Interviewer: A lone cysteine, the one that carries the chromophore in natural photoactive yellow protein, lies in the site our nanobody addresses.

The target is photoactive yellow protein: MMSFVTAEIDSGLATLSREAADAADFGIVKVDDEGKIELYNKYEAELAGVTPAAAEGRNFFTEIAPCTNNKLFHGRFKSGVEADELDTEFNYTFTYKLRPTNVAIRLKRDKESKSNWVFVKKK

The starting nanobody is: QLQLVESGGGLVQAGGSLRLSCTASGSTSYSGWFRQGPGKEREFVAYINSIDSIAYYADSVKGRFTISRDNAKNTLYLQMNSLKSEDTAVYYCAAHDLRSPTNEIVWGKGTRVTVSS

Modelled complex:
């Protein structure tokens, strides 16, 4: 199964710049262990209908993407953070803009930098 | 759990205006208006997010319709100006329930708008 996250992005998470994140053709969201957004790229902003400036500093699961605030998505994230091990891919349906949208998801924790990432690709 | 109640529909002449209201029983994220005309599928009209209040509109209503929110009253509005016969439809309020962890969108019962020529 092919990952939609490029090797360049995947291997360079600790130093990923906003410019590099905004050049990607998939959503890139960096969050702290509680889900607070530290980086929100252009692709995800357009998908969600929320500017990066408005999203950053807010909680991804409880404020920006409430359709993820459940055991299947947010719960996987919490478990991965607690275990210090998270790298999983799955299909999901986002309801941004009140429109069901099929997406591919990757949740990844970078152990070295202790950063957490949500990757989103519209299918 | 979340309930949405629309009001403000009615009969109006082409070129006229109406204001629709949707009152929610609790706090919502992302809310909007959809409509279903005779013999048609339900279609998107307008959407506003609760984060930065940026609004999005279907091309067919841009410049004529304005969506807004009053968060203190948990109420969503749709100001409809320069109405056309094509705008005749049942208008539905929709929102994501902030307290529900499901992917479910909650819908109101709808309010009928009829635009006569």
């Amino acid at each position: 199964m092919m990952s939609f996250v490029t090797a360049e992005i995947d291997s360079g998470l600790a130093t990923l710049s906003r410019e590099a994140a905004d050049a990607a053709d998939f959503g890139i969201v960096k969050v702290d262990d509680e889900g607070k957004i530290e980086l929100y790229n252009k692709y995800e902003a357009e998908l969600a209908g929320v500017t990066p400036a408005a999203a950053e500093g807010r909680n991804f699961f409880t404020e920006i993407a409430p359709c993820t605030n459940n055991k299947l998505f947010h719960g996987r994230f919490k478990s991965g953070v607690e275990a210090d091990e998270l790298d999983t891919e799955f299909n999901y349906t986002f309801t941004y803009k009140l429109r069901p949208t099929n997406v591919a998801i990757r949740l990844k924790r970078d152990k070295e930098s202790k950063s957490n990432w949500v990757f989103v690709k519209k299918k | 759990q979340l309930q949405l109640v629309e009001s403000g529909g009615g009969l109006v002449q082409a070129g006229g205006s109406l204001r629709l209201s949707c009152t929610a029983s609790g706090s919502t994220s992302y809310s909007g208006w959809f409509r279903q005309g005779p013999g048609k599928e339900r279609e998107f009209v307008a959407y506003i997010n609760s984060i930065d209040s940026i609004a999005y509109y279907a091309d067919s209503v841009k410049g004529r319709f304005t969506i807004s929110r009053d968060n203190a009253k948990n109420t969503l509005y749709l100001q409809m100006n320069s109405l056309k016969s094509e705008d005749t439809a049942v208008y539905y309020c929709a929102a994501h329930d902030l307290r529900s962890p499901t992917n479910e969108i909650v819908w109101g019962k709808g309010t009928r708008v009829t635009v006569s020529s």

What kind of evidence do we have?

Designer: Every structure and binding effect here is a prediction, with no binder made or assayed. Numbering runs sequentially along each chain, without an antibody scheme, and replacements are always in the binder.

Interviewer: Will T102S, in the CDR3 loop, let the binder engage the target more strongly?

Designer: No, about as strongly, by prediction. The threonine only grazes target C67, and serine finds no lasting partner, so the missing methyl seems to matter little. The starting design remains the running best.

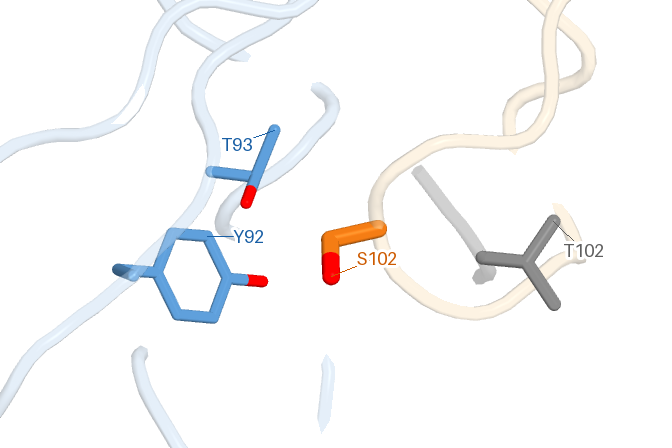
T102S near target Y92 and T93, with the old binder laid onto the new pose, the old side chain gray, the new orange and target residues blue. In every panel, a dashed line is a polar contact in that particular model; the text counts only contacts that most of the models share.

Interviewer: Could Y47K, I51Y and P101S together weaken the interaction?

Designer: Yes, they likely weaken it. Binder Y47, just before CDR2, rests against target K97 and L98. Binder I51 fits against target V50, A54, R58 and I64, and the backbone of binder P101 hydrogen-bonds to target N70. The variant has no reliable placement, so I cannot say which change hurts.

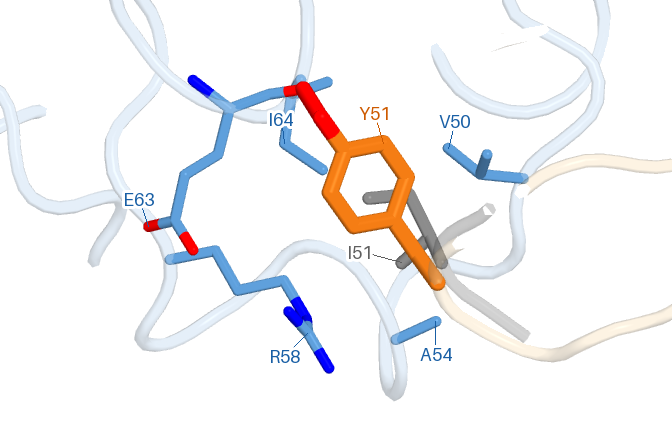
I51Y with target V50, A54, R58 and I64.

Interviewer: What verdict would you give D52H with T102V?

Designer: Unfavourable; predicted binding goes down. Binder D52, in CDR2, hydrogen-bonds to both the backbone and side chain of target T51. Histidine may not reproduce that geometry, but the pose is uncertain and the valine could contribute.

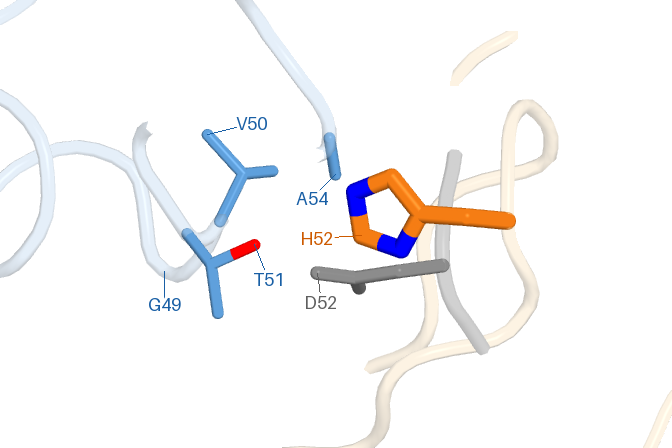
D52H with target G49, V50, T51 and A54.

Interviewer: Say whether Y30F, in CDR1, raises binding.

Designer: It doesn't; computed binding is flat. Without the hydroxyl, the hydrogen bond to target I64's backbone goes. The ring keeps target I64 and P66 but leaves V50 and L98. New contacts from binder H96 to target T95 and L98 may compensate. Tyrosine stays.

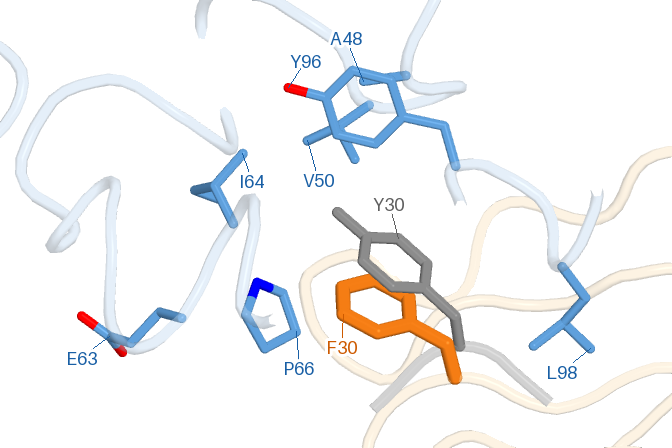
Y30F with target V50, I64, P66 and L98.

Interviewer: If the binder carried S29M next door, would binding get stronger?

Designer: Yes, it is predicted to. Methionine only brushes target E63, much as serine does, so its own contacts don't explain the gain. Elsewhere, binder Y30 gains a hydrogen bond to target E63's backbone and binder F34 reaches target R99, while some other packing is lost. This becomes the running best.

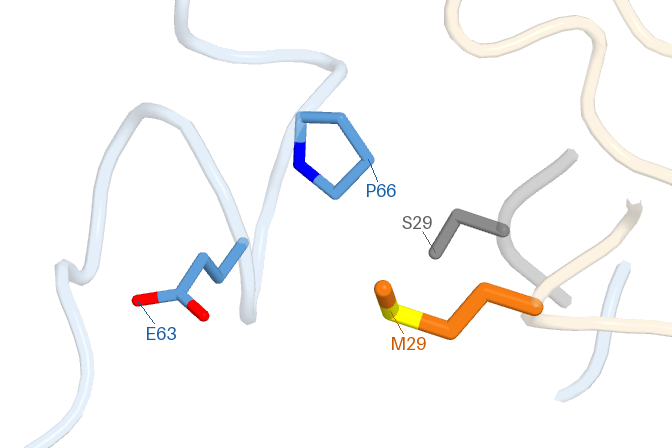
S29M with target E63 and P66.

Interviewer: Will I51V, L98F and P101L give a stronger hold?

Designer: No, a far weaker one is expected. The valine reaches more of the target than isoleucine does, and the phenylalanine keeps leucine's contact with target P66. Position 101 loses its light touch on target N69 and N70, and binder Y30 loses its bond to target E63. These shifts don't clearly explain so large a drop.

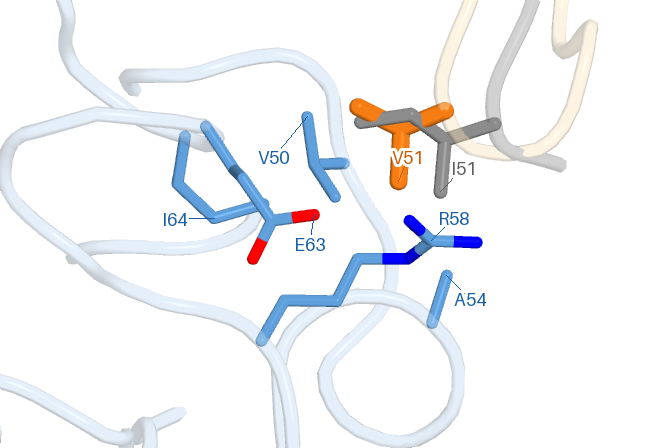
I51V with target V50, A54, R58 and I64.

Interviewer: Could Y30I, H96Y and N103I weaken the interaction?

Designer: Yes, the prediction is much weaker binding. In the running best, Y30 hydrogen-bonds to the backbone of target E63 and I64, H96 lies against target T95 and L98, and N103 bonds to target C67 and T95. Isoleucine side chains cannot hydrogen-bond, a plausible cost, though no dependable pose emerges.

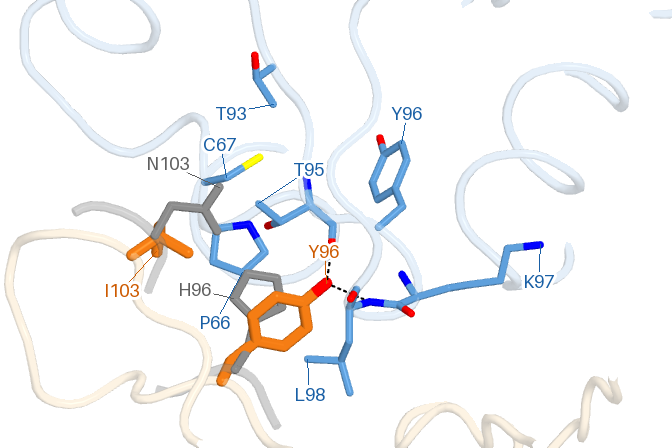
H96Y and N103I with target C67, T93, T95 and L98.

Interviewer: Your verdict on Y30G, Y47E and H96S?

Designer: Very unfavourable; modelled binding falls sharply. These remove rings that cover target I64, P66, K97 and L98. Lost packing is a reasonable guess, but the variant cannot be placed with confidence.

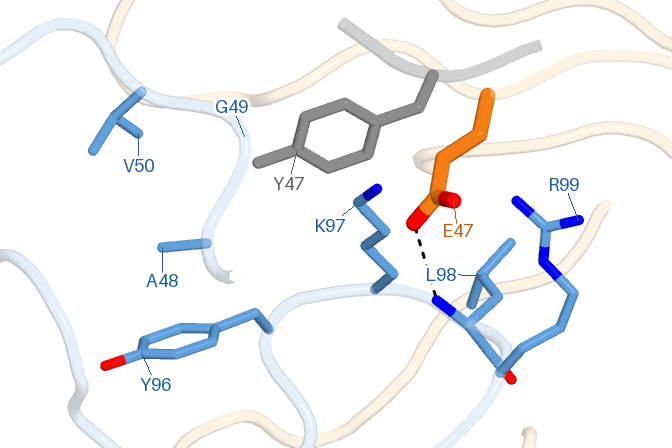
Y47E with target G49, K97 and L98.

Interviewer: Say whether Y30M with N103V raises binding.

Designer: It doesn't; it is predicted to lower it greatly. Again, two hydrogen-bonding residues become nonpolar, which could leave target backbone groups without partners. The new pose is unresolved, and neither replacement can be blamed alone.

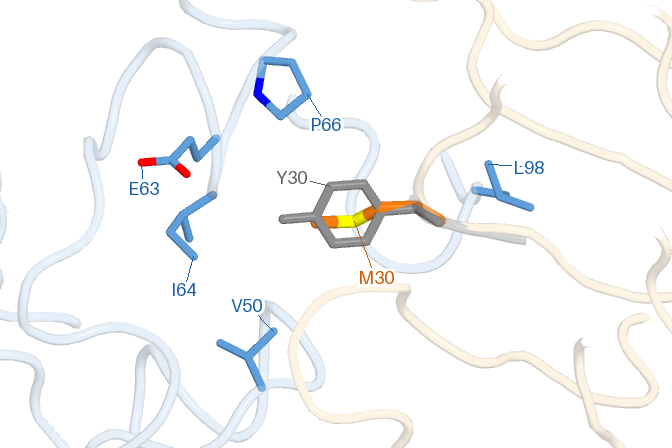
Y30M with target E63, I64 and P66.

Interviewer: If the binder carried Y47A, L98A and R99K, would binding get stronger?

Designer: Yes, it should. Binder A47 now only skims target K97 and L98, binder A98 hardly reaches target P66, and position 99 has no steady contact either way. Meanwhile binder Y30 trades its bonds to target E63 and I64 for one to target A48's backbone and settles against target Y96, while binder M29 takes up target P66. Removing bulk may permit this rearrangement. All three replacements enter the running best.

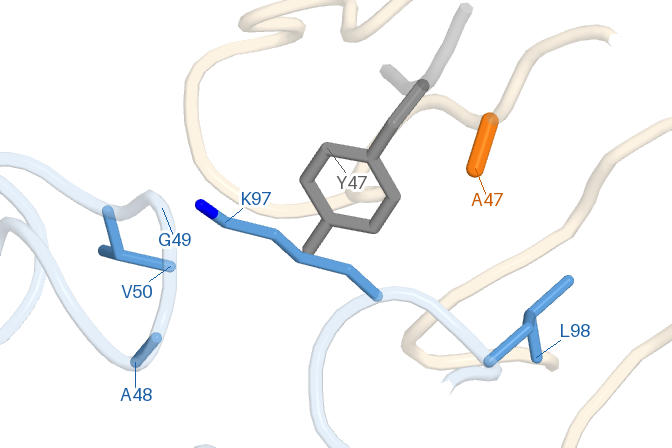
Y47A with target A48, G49, K97 and L98.

Interviewer: Will H96Q and P101G let it engage more strongly?

Designer: Yes, more strongly, by prediction. Histidine's packing against target P66 and C67 gives way to a glutamine hydrogen bond with target T95. Glycine makes a backbone bond to target N70, where proline has no steady contact. A more flexible CDR3 may reach these polar partners better, though the two effects cannot be separated. Both carry forward.

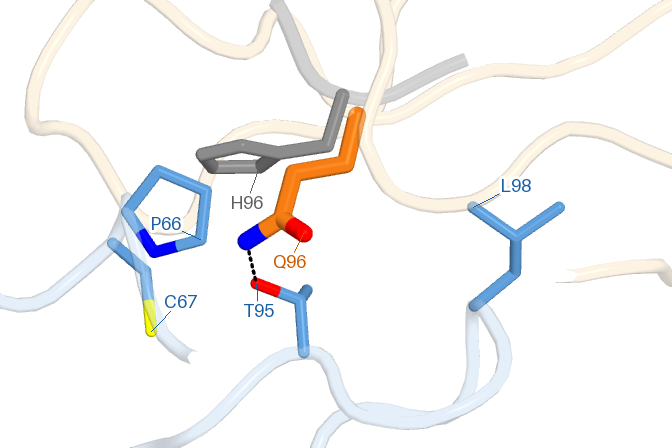
H96Q with target P66, C67, T95 and L98.

Interviewer: Could S31V with G32Q weaken the interaction?

Designer: Yes, it likely weakens it severely. Both small residues, at the end of CDR1, lie just within reach of target L98. Larger ones might crowd that leucine or disturb the nanobody's fold, but there is no trustworthy pose to check.

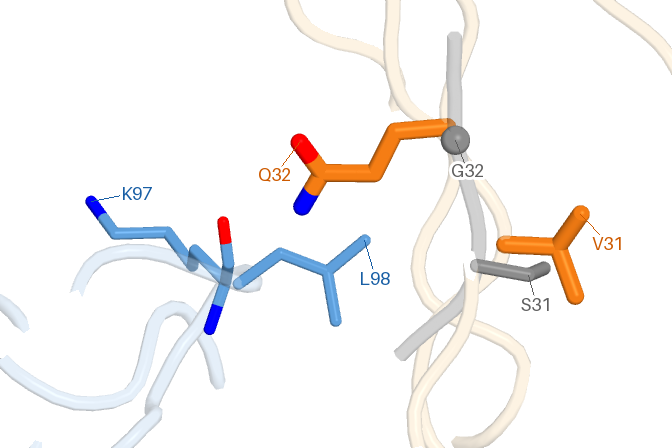
G32Q and S31V with target K97 and L98.

Interviewer: What is your verdict on M29W with Y30W?

Designer: Unfavourable; computed binding goes down. Binder W29 extends beyond methionine's partners, target I64 and P66, to A65, C67, T95 and Y96. Binder W30 keeps tyrosine's packing but lacks its bond to target A48, and binder Y56 loses its bond to target G49. The extra surface may not repay those losses.

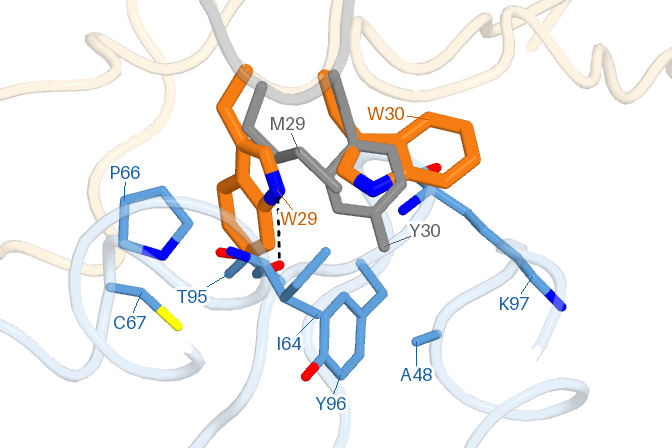
Y30W and M29W with target A48, I64, P66 and Y96.

Interviewer: Say whether M29F with G101T raises binding.

Designer: It doesn't; predicted binding drops steeply. Phenylalanine keeps target I64 and P66, while threonine keeps the backbone bond to target N70 and adds contact with target N69. Binder A47 and I51 lose target L98 and I64 respectively, but the contacts explain little of the drop.

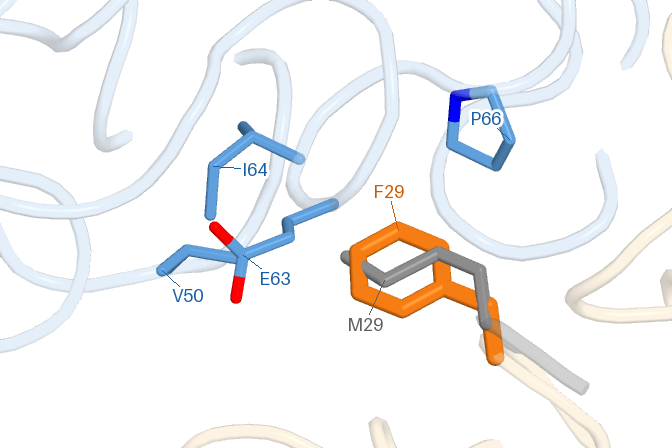
M29F with target V50, E63, I64 and P66.

Interviewer: If the binder carried N103Y alone, would binding get stronger?

Designer: No, it is expected to weaken instead. Asparagine hydrogen-bonds to the backbone of target T93, in a strand. Tyrosine leans on that residue and bonds to target T95 through its own backbone. A compact amide seems to suit this spot better.

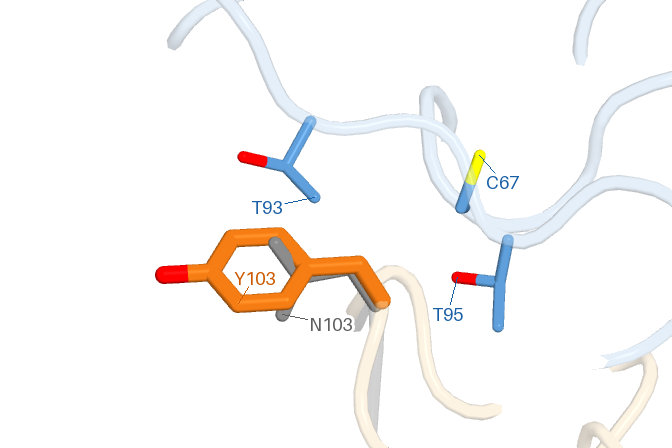
N103Y with target C67, T93 and T95.

Interviewer: Will S31M, A47Y and G101T strengthen engagement?

Designer: No, it is modelled as far weaker. Methionine, like serine, scarcely meets target L98. Position 47 swaps target L98 for K97, position 101 loses its bond to target N70, and binder Y56 loses its bond to target G49. The added bulk may shift the binder.

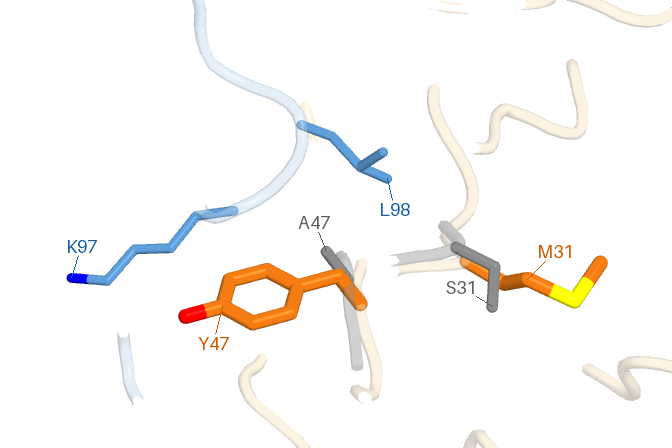
A47Y and S31M with target K97 and L98.

Interviewer: Could A47Y by itself weaken the interaction?

Designer: Yes, a large loss is predicted. Tyrosine keeps alanine's contact with target L98, adds target G49 and K97, and bonds to target A48's backbone. But binder Y30 loses its own bond there and returns to target I64, while binder M29 loses target I64 and P66. I infer that the two tyrosines compete for one spot, so a residue can gain contacts at its neighbours' expense.

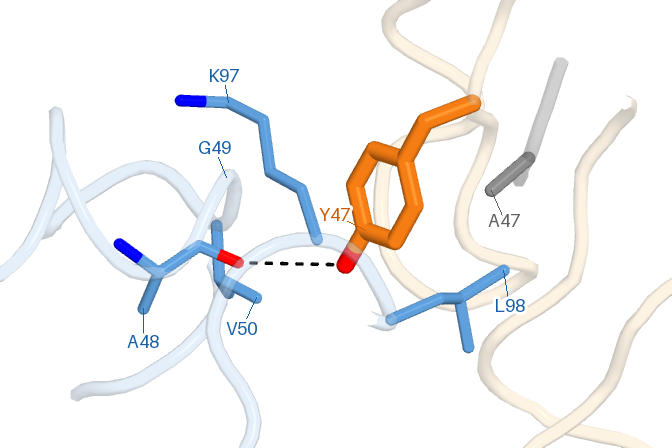
A47Y with target A48, G49, K97 and L98.

Interviewer: What verdict would you give A47W with A98F?

Designer: Strongly unfavourable; computed binding goes far down. Tryptophan spreads from target L98 onto G49 and K97, and binder Y56 loses its bond to target G49. Phenylalanine, like alanine, makes only glancing contact. Crowding at 47 would fit, though this pair doesn't isolate it.

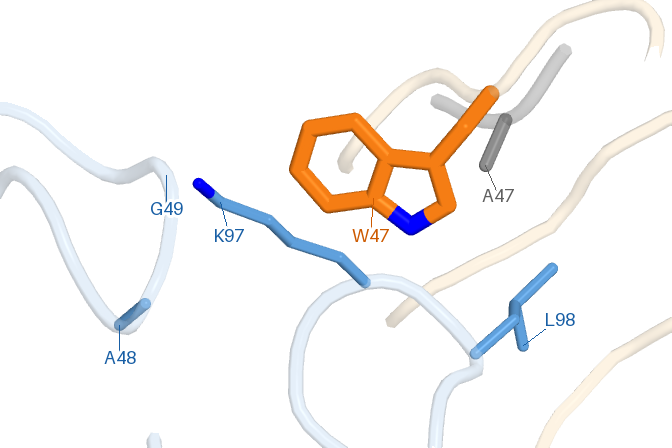
A47W with target A48, G49, K97 and L98.

Interviewer: Which design is best overall?

Designer: The one carrying S29M, Y47A, H96Q, L98A, R99K and P101G. It is predicted to bind far better than the start, with a confidently modelled interface.

Its sequence is: QLQLVESGGGLVQAGGSLRLSCTASGSTMYSGWFRQGPGKEREFVAAINSIDSIAYYADSVKGRFTISRDNAKNTLYLQMNSLKSEDTAVYYCAAQDAKSGTNEIVWGKGTRVTVSS

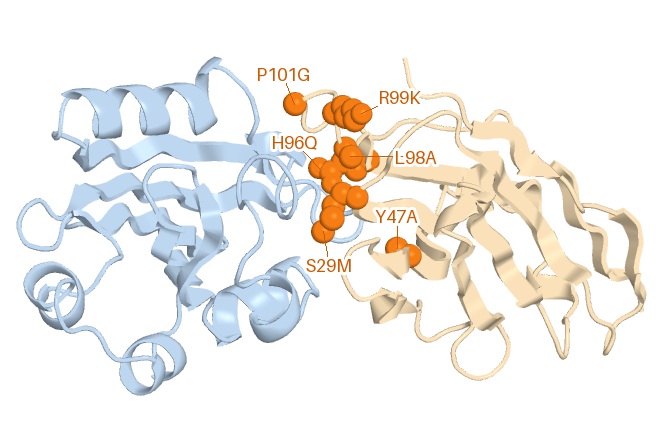
The whole final complex, with the target pale blue, the binder pale orange and side chains that differ from the start as orange spheres.

Interviewer: So what does this target want from a binder?

Designer: The predictions favor nonpolar cover for two patches. Binder Y30, F34, A47 and I105 surround target L98. Nearby, binder M29 covers target I64 and P66, and binder I51 covers target V50, A54 and I64.

Around these, they favor hydrogen bonds, largely to backbone: binder Y30 to target A48, binder N49 and Y56 to target G49, binder D52 to target T51, binder Q96 to target T95, binder G101 to target N70, and binder N103 to target T93.

The clearest preferences are for a small residue at binder position 47 and a compact amide at 103, where tyrosine alone lowers predicted binding in each case. Less certainly, because those replacements come in groups, the predictions argue against enlarging binder positions 31, 32 or 101, putting an aromatic at 29, or removing the ring at 30.